Side-chain replacements in a minibinder against a bL12 C-terminal domain-containing protein

The surface covered by the binder ran along the long N-terminal helix of the target, over the loop that follows it, and onto a group of shorter helices toward the C-terminus. The target was a large ribosomal subunit protein bL12 C-terminal domain-containing protein from Chloroflexota, possibly only one domain of it, and the binder was a 64-residue minibinder with two helices.

Target sequence: MDQYDFDALKARVAELEDKIKFLYRRLNIEYMEGDPTQAVNAKVRELLQRGNKIEAIKVYREVYNVGLAEAKHVIDSIEQTIP

Starting binder sequence: SREGELEYLRIRAELYEDLVAALERVIKEDPGDPERQRRRAQRKIRRNRRAEAEARAEIERESQ

In silico complex, binder last:
């Protein structure tokens, strides 16, 4: 994969983001600039660093409205990035 | 890694394409019911963000 493929993919993502912004406006949904999940990711990582894995799973489940098994799989993945 | 960054970018593009299609369907399927449209759209958005967060975490795990 070369630089051209990478640049083309970045341009496609930007185009899709513009379409999403338009659709959000049409549906009367606020589009938030930046990463709206960043606060949740930071809280999850903080809890994992303190050894509070059960609470990290709970926070993830509540924010994303997912079942226990899915949340555990994601939290397990995140935990492997923690020193 | 550049390979991991490229793979994540591919997954983002696919998820964004899926979201665009899903939101267009919500608009088409519920004409004249903007509150129902908004509720259904928000469920699609949350599911899409969940999939993106999972993909990002998996790629970060593989790069460490």
């Amino acid at each position: 994969m070369d630089q051209y493929d990478f640049d083309a993919l970045k341009a496609r993502v930007a185009e899709l983001e513009d379409k999403i912004k338009f659709l959000y406006r049409r549906l009367n949904i606020e589009y938030m600039e930046g990463d709206p999940t960043q606060a949740v990711n930071a809280k999850v990582r903080e809890l994992l660093q303190r050894g509070n894995k059960i609470e990290a799973i709970k926070v993830y489940r509540e924010v994303y409205n997912v079942g226990l098994a899915e949340a555990k799989h994601v939290i397990d993945s995140i935990e492997q990035t923690i020193p | 890694s550049r390979e991991g960054e490229l793979e994540y970018l591919r997954i983002r593009a696919e998820l964004y394409e899926d979201l665009v299609a899903a939101l267009e369907r919500v608009i088409k399927e519920d004409p004249g019911d903007p509150e129902r449209q908004r509720r259904r759209a928000q469920r699609k958005i949350r599911r899409n963000r969940r999939a993106e967060a999972e993909a990002r975490a998996e790629i970060e795990r593989e790069s460490q």

All structures and changes in binding described here were predicted by computation, and none was measured. At the outset, the binder's first helix lay along the target's long helix, from F6 to L27. Its second helix passed over target L27 and I29 and continued toward Y64, V74 and Q80. At each step a script made replacements in the best design so far, called the parent, and the variant was compared with it. Replacements always refer to binder residues.

In the first step, Q37V+R38H was predicted to diminish binding, and the starting design remained the parent. Both positions lay early in the second helix. Glutamine 37 had rested on target L27, which the shorter valine hardly reached, while histidine 38 kept the arginine's contact with target I29. Valine's weaker preference for helices may have contributed, but the two effects could not be separated.

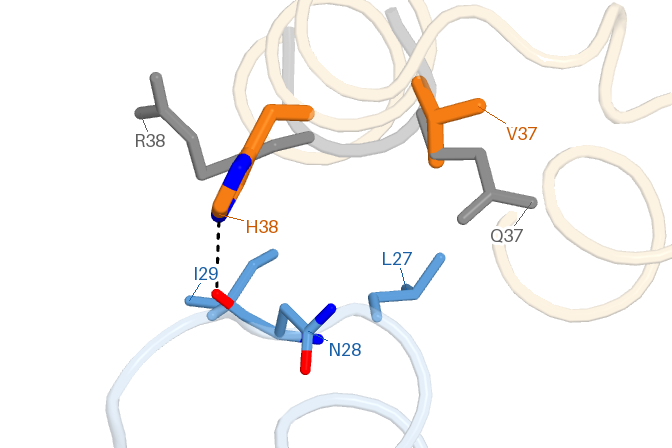
Q37V+R38H beside target L27, N28 and I29, with the old binder laid onto the new pose, old side chains in gray, new ones in orange and target residues in blue. In every panel, a dashed line is a polar contact in that particular model; the discussion ignores those that don't recur across predictions.

L6M+Y16Q, both in the first helix, left predicted binding about the same and was not kept. Methionine 6 exchanged target M1 and F6 for D5 and L9. Glutamine 16 still lay against target L16 and I20, but lost the tyrosine's contacts with V13 and E17. Small gains elsewhere, including binder R12 meeting target V13, may have compensated for the missing ring.

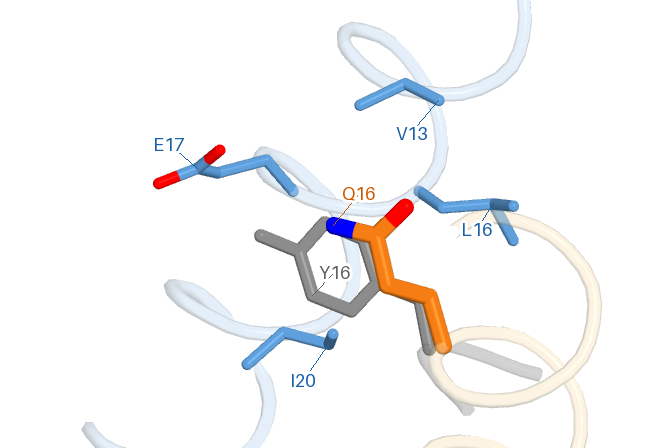
Y16Q with target V13, L16, E17 and I20.

R50H+E54L came out far ahead in the prediction and became the parent. In the second helix, arginine 50 had lain against target Y64 and V66. Histidine kept these contacts, added Y60 and E70, and formed a hydrogen bond to Y60. One turn along, glutamate 54 had touched target V74 while sitting close to the like charge of E70. Leucine retained V74 without that repulsion. Binder R47 also gained a salt bridge to target E70, and binder R46 and R49 settled against Y64. A compact polar ring and a nonpolar neighbor plausibly suited this largely hydrophobic patch better than two charged side chains, although the gain belonged to the pair.

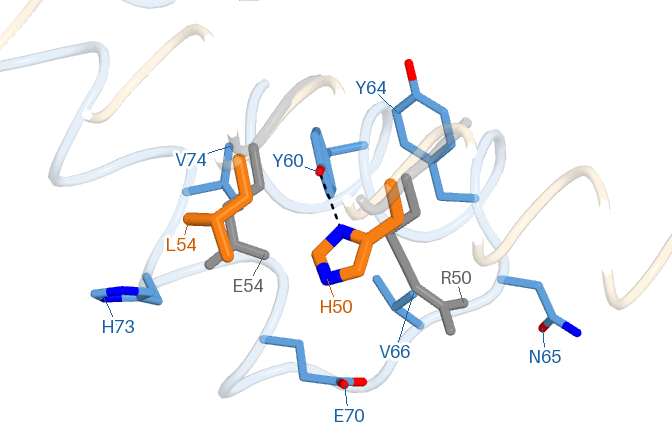
R50H+E54L with target Y60, Y64, V66, E70 and V74.

With H50M+A53R the predicted effect was strongly negative, and the variant was discarded. Methionine 50 touched target N41, Y60, Y64 and I78, but the hydrogen bond to Y60 was gone. Alanine 53 had fitted against target T37, Y60 and Y64, whereas the much longer arginine left those residues and formed a salt bridge with D35. The new charge pair apparently could not make up for the loss of a close fit around the two tyrosines.

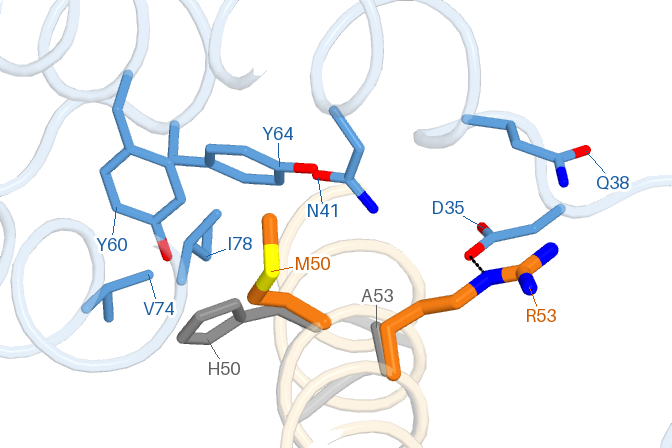
H50M+A53R near target D35, N41, Y60, Y64 and I78, with the old binder laid onto the new pose.

R38Y+Q42F also underperformed by a wide margin in silico and was dropped. Both original side chains had contacted target I29. Tyrosine 38 still did, but phenylalanine 42 lay against target A39 and V40, and the pose of the binder shifted. Farther along, binder H50 lost its hydrogen bond to target Y60, and binder R47 its salt bridge to E70. The added aromatic bulk near the target's loop seemed to have disturbed distant parts of the interface.

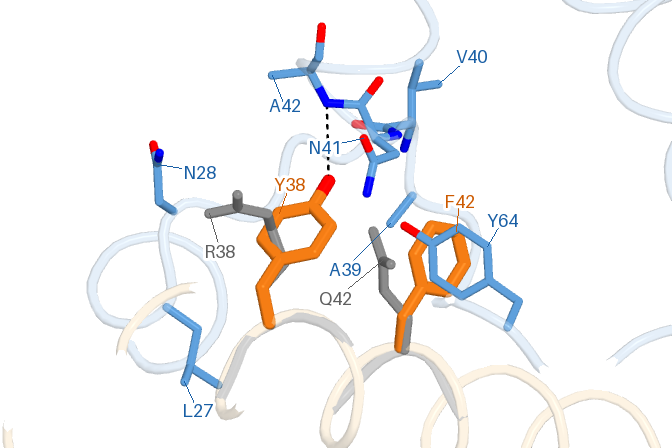
R38Y+Q42F near target L27, N28, A39 and V40, with the old binder laid onto the new pose.

The next step, R12K+R49N, gave a better predicted binder, which was carried forward. In the first helix, arginine 12 had formed a salt bridge with target E17, whereas lysine lay against V13. In the second, asparagine 49 touched target P36 and Y64, just as arginine had. The contacts offered no clear explanation for the gain, though they suggested that neither the bridge to E17 nor a positive charge at 49 was essential.

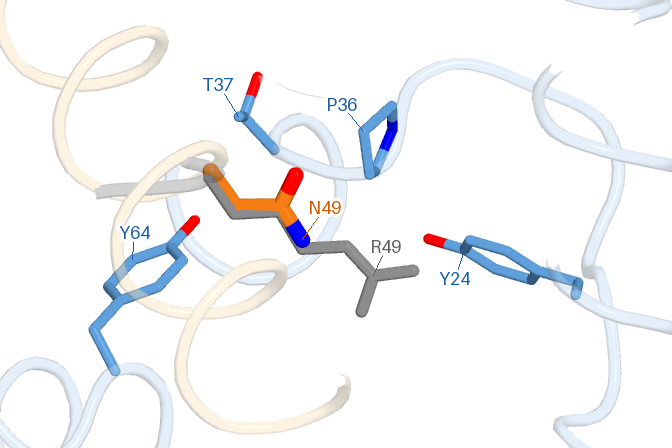
R49N with target Y24, P36, T37 and Y64.

K12I+E58Q was predicted to diminish binding sharply and was rejected. Isoleucine 12 preserved the contact with target V13 but carried no charge. Late in the second helix, glutamate 58 had been hydrogen-bonded to target H73, which glutamine only grazed. A carboxylate is generally a stronger acceptor than an amide, so that bond was a plausible source of the loss, as was the removal of the lysine.

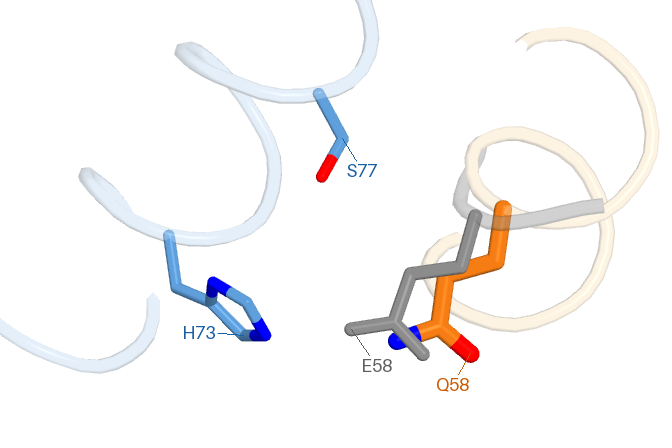
E58Q with target H73 and S77.

A41L+I45V fell far behind in the prediction, leaving the parent in place. Alanine 41 had sat against target L27, yet the larger leucine made only glancing contact with L27 and I29. Isoleucine 45 had spanned target Y24 and I29, while valine, one carbon smaller, kept only Y24. Neighboring binder residues Q37 and Q42 lost their contacts too. Moving bulk from one turn of the helix to another appeared to loosen the fit in this region.

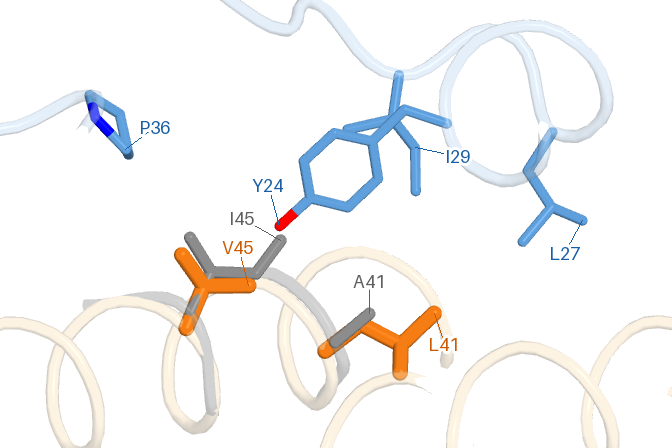
A41L+I45V with target Y24, L27, I29 and P36.

V20I+E52L outperformed the parent in silico and succeeded it. In the first helix, valine 20 had contacted target K19, I20 and L23, and isoleucine extended this to L16. In the second, glutamate 52 had sat near the negative charge of target D35. Leucine removed that repulsion, kept T37 and added P36. Binder Y8 also gained a hydrogen bond to D35, although a few contacts elsewhere lapsed, including that of binder Y16 with target V13. Fuller hydrophobic packing and relief of a charge conflict could both have helped.

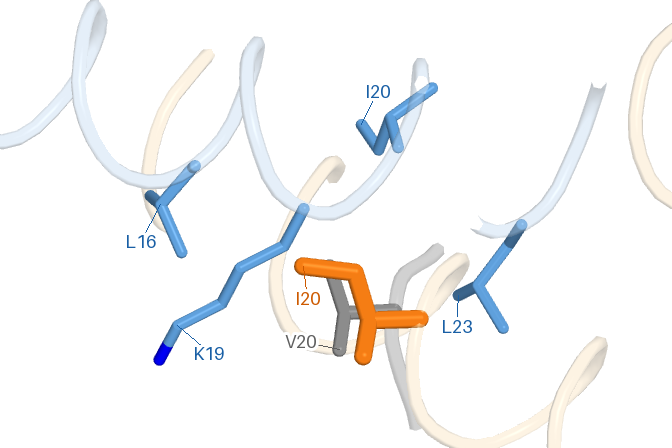
V20I with target L16, K19, I20 and L23.

I20Y+H50F was a much poorer predicted binder and was set aside. Tyrosine 20 lost target L16 despite its greater size. Phenylalanine 50 lay against target Y64, V66, E70 and V74, but no longer touched Y60 and had no polar atom with which to bond to it. Binder Y8 also came away from target D35. If position 50 was responsible, an aromatic ring alone was not enough there.

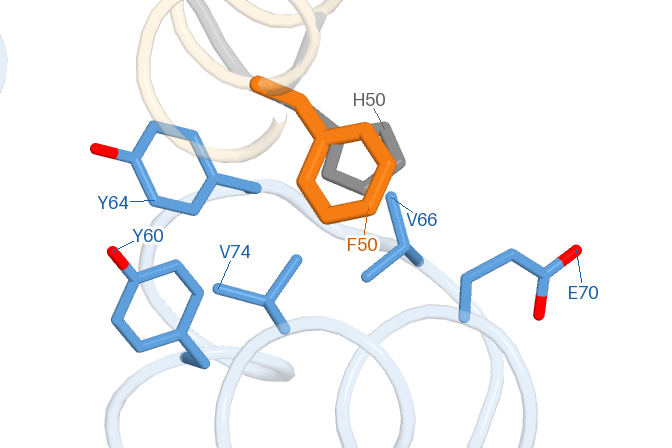
H50F with target Y60, Y64, V66, E70 and V74.

L6I+R38Q made no appreciable difference to the prediction, so the parent stood. Isoleucine 6 stayed on target F6 and traded L9 for M1. Glutamine 38 reproduced both interactions that arginine made in this parent, a hydrogen bond to the backbone of target N28 and contact with I29. A flexible hydrogen-bond donor seemed sufficient at 38, with or without a charge.

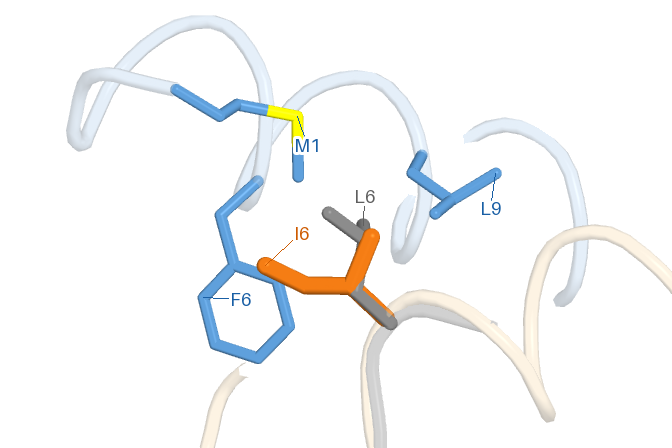
L6I with target M1, F6 and L9.

The predicted effect of A13V+Q37A was likewise neutral, and neither replacement was retained. Alanine 13 had only brushed the target's long helix, and valine made firmer contact with target R12 and L16 to no evident benefit. Position 37 was marginal to target L27 both before and after. This tolerance of alanine suggested that the setback with Q37V+R38H had not come simply from shortening the glutamine.

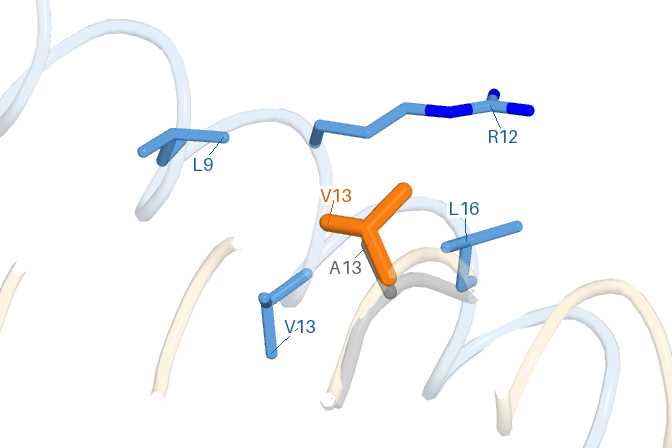
A13V with target L9, R12, V13 and L16.

L19V+A41G came out level with the parent in the prediction and was not adopted. Valine 19 rested on target I20, which leucine had scarcely touched, while glycine 41 gave up most of alanine's contact with target L27. Binder Q37 gained a hydrogen bond to target R26 and contact with L27, and binder R38 lost I29. These small changes may have offset one another.

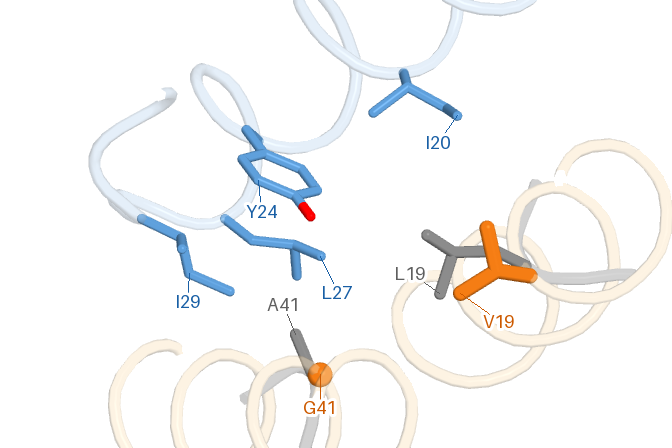
L19V+A41G with target I20, Y24, L27 and I29.

For L6Y+E24L, predicted binding was essentially unchanged, as was the choice of parent. Tyrosine 6 added target M1 and D5 to the leucine's contacts with F6 and L9, and leucine 24 met target L23 as glutamate had. Covering more of the target's N-terminal end brought no apparent reward.

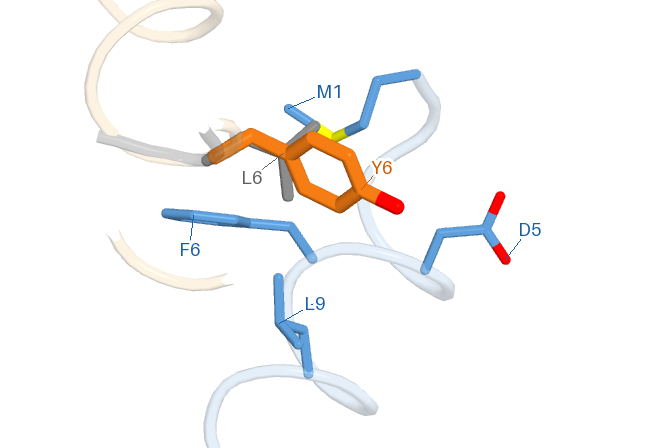
L6Y with target M1, D5, F6 and L9.

R2Q+E24D performed about as well as the parent in silico and was not carried forward. Arginine 2 had lain on target F6, whereas glutamine merely skimmed Q3, and the shorter aspartate 24 nearly lost target L23. Binder Y16 regained target V13. Both replaced positions appeared peripheral, since their contacts could weaken at little cost.

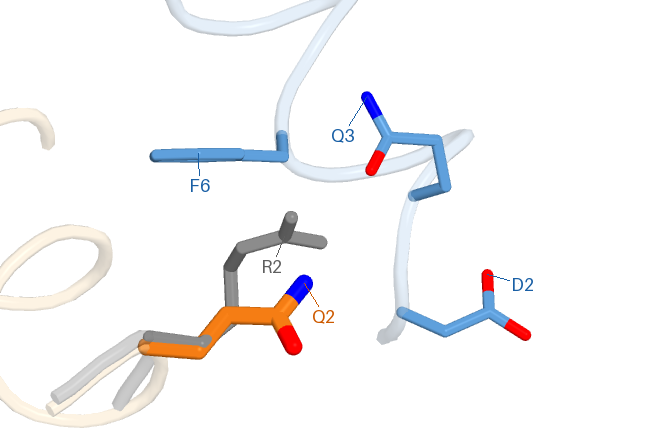
R2Q with target D2, Q3 and F6.

I20D+N49P was predicted to diminish binding greatly and was discarded. Aspartate 20 kept only target K19, losing the hydrophobic L16, I20 and L23. Proline 49 still touched target P36 and Y64, but proline lacks the backbone NH needed in the middle of a helix. Either a charge on the nonpolar stripe or a distorted second helix could have accounted for the result.

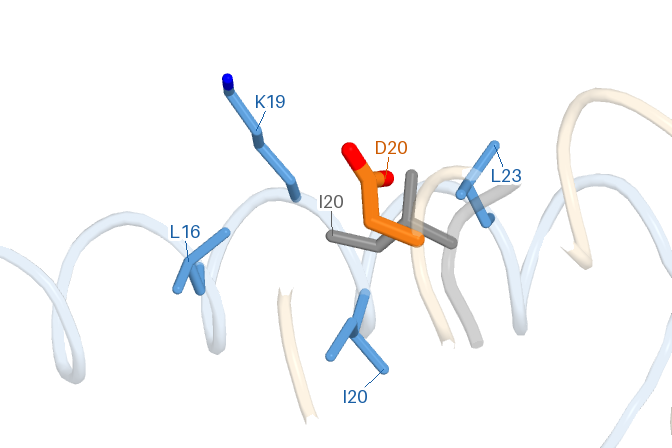
I20D with target L16, K19, I20 and L23.

E17Y+Q64H neither boosted nor diminished predicted binding to any clear degree, and the parent was kept. Binder glutamate 17 had formed a salt bridge with target R12 and touched L16, both of which tyrosine barely reached. At the binder's C-terminus, histidine 64 stayed on target T81 and added a hydrogen bond to the backbone of Q80. The two changes may have canceled, or both may have been minor.

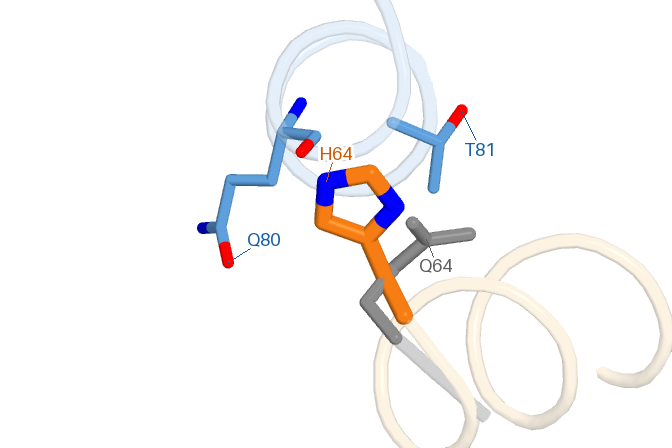
Q64H with target Q80 and T81.

Q42L+H50R proved a far poorer predicted binder and was rejected. Leucine 42 touched target I29 as glutamine had. The restored arginine 50 kept target Y64 and V66 and formed a salt bridge with E70, but lost Y60 and its hydrogen bond. Binder L52 and R56 also parted from target T37 and N41, respectively. As with methionine and phenylalanine, loss of the bond to Y60 accompanied a large decline, although histidine 50 was never replaced on its own.

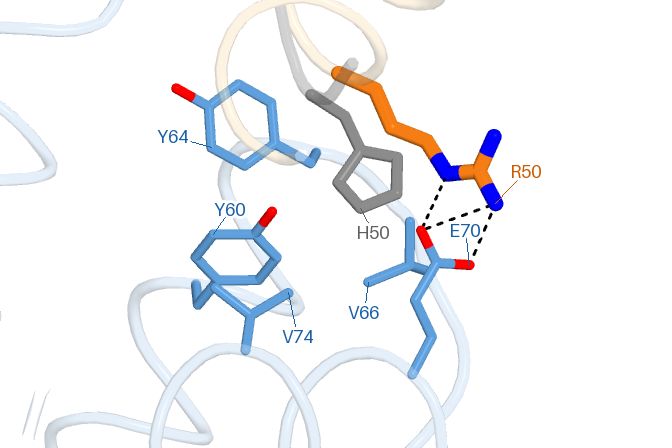
H50R with target Y60, Y64, V66, E70 and V74.

Y8K+R46V had a strongly negative predicted effect and was not retained. Tyrosine 8 had lain against target D35 and hydrogen-bonded to it, while lysine found no lasting partner despite its complementary charge. Binder K12 also lost a salt bridge to D35 and paired with target E17 instead. Valine 46 kept the arginine's contact with target Y64. Release of D35 was the most visible cause, though valine may also have weakened the second helix.

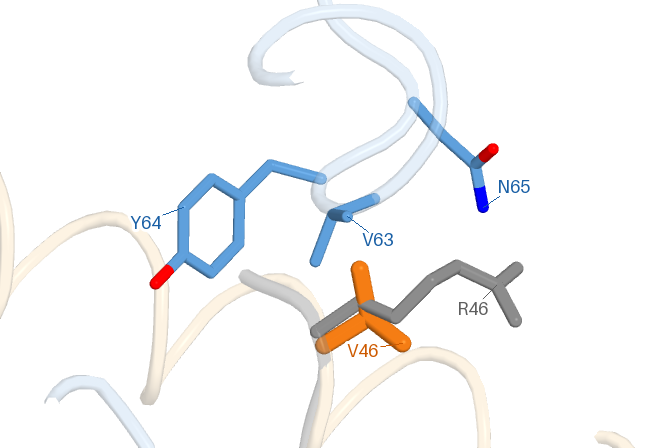
R46V with target V63, Y64 and N65.

The best design overall was therefore the one produced by V20I+E52L, which carried R12K+V20I+R49N+R50H+E52L+E54L relative to the start. It was a far better predicted binder than the starting design, and its interface was modeled with confidence.

Final binder sequence: SREGELEYLRIKAELYEDLIAALERVIKEDPGDPERQRRRAQRKIRRNNHALALARAEIERESQ

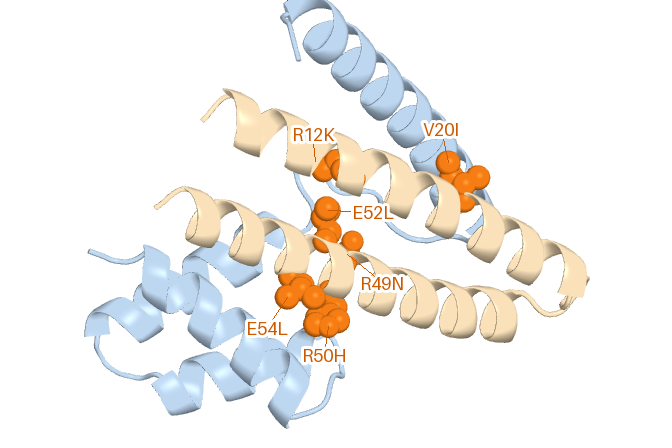
The final complex, with the target in pale blue, the binder in pale orange and the side chains that differ from the start as orange spheres.

Because replacements came in pairs, the preferences of single positions remained inferences. The predictions most consistently favored histidine at binder position 50, bonded to target Y60 and set against Y64 and V66, with a small alanine beside it at 53. They favored leucine over glutamate at 52 and 54, near the acidic target residues D35 and E70. On the target's long helix they favored a branched aliphatic side chain at binder position 20, with isoleucine reaching from target L16 to L23. Around target Y24, L27 and I29, the favored binder arrangement was a small residue at 41, isoleucine at 45, glutamine at 42 and a flexible donor at 38. Polar contacts worth preserving were those of binder Y8 and K12 with target D35, and of binder E58 with target H73.

Binder positions 2, 6, 13, 17, 19, 24 and 64 tolerated change without predicted gain. The predictions argued against rings at 38 and 42, a charge or a large ring at 20, proline within the second helix, and giving up the close fit around target Y60 for a new salt bridge.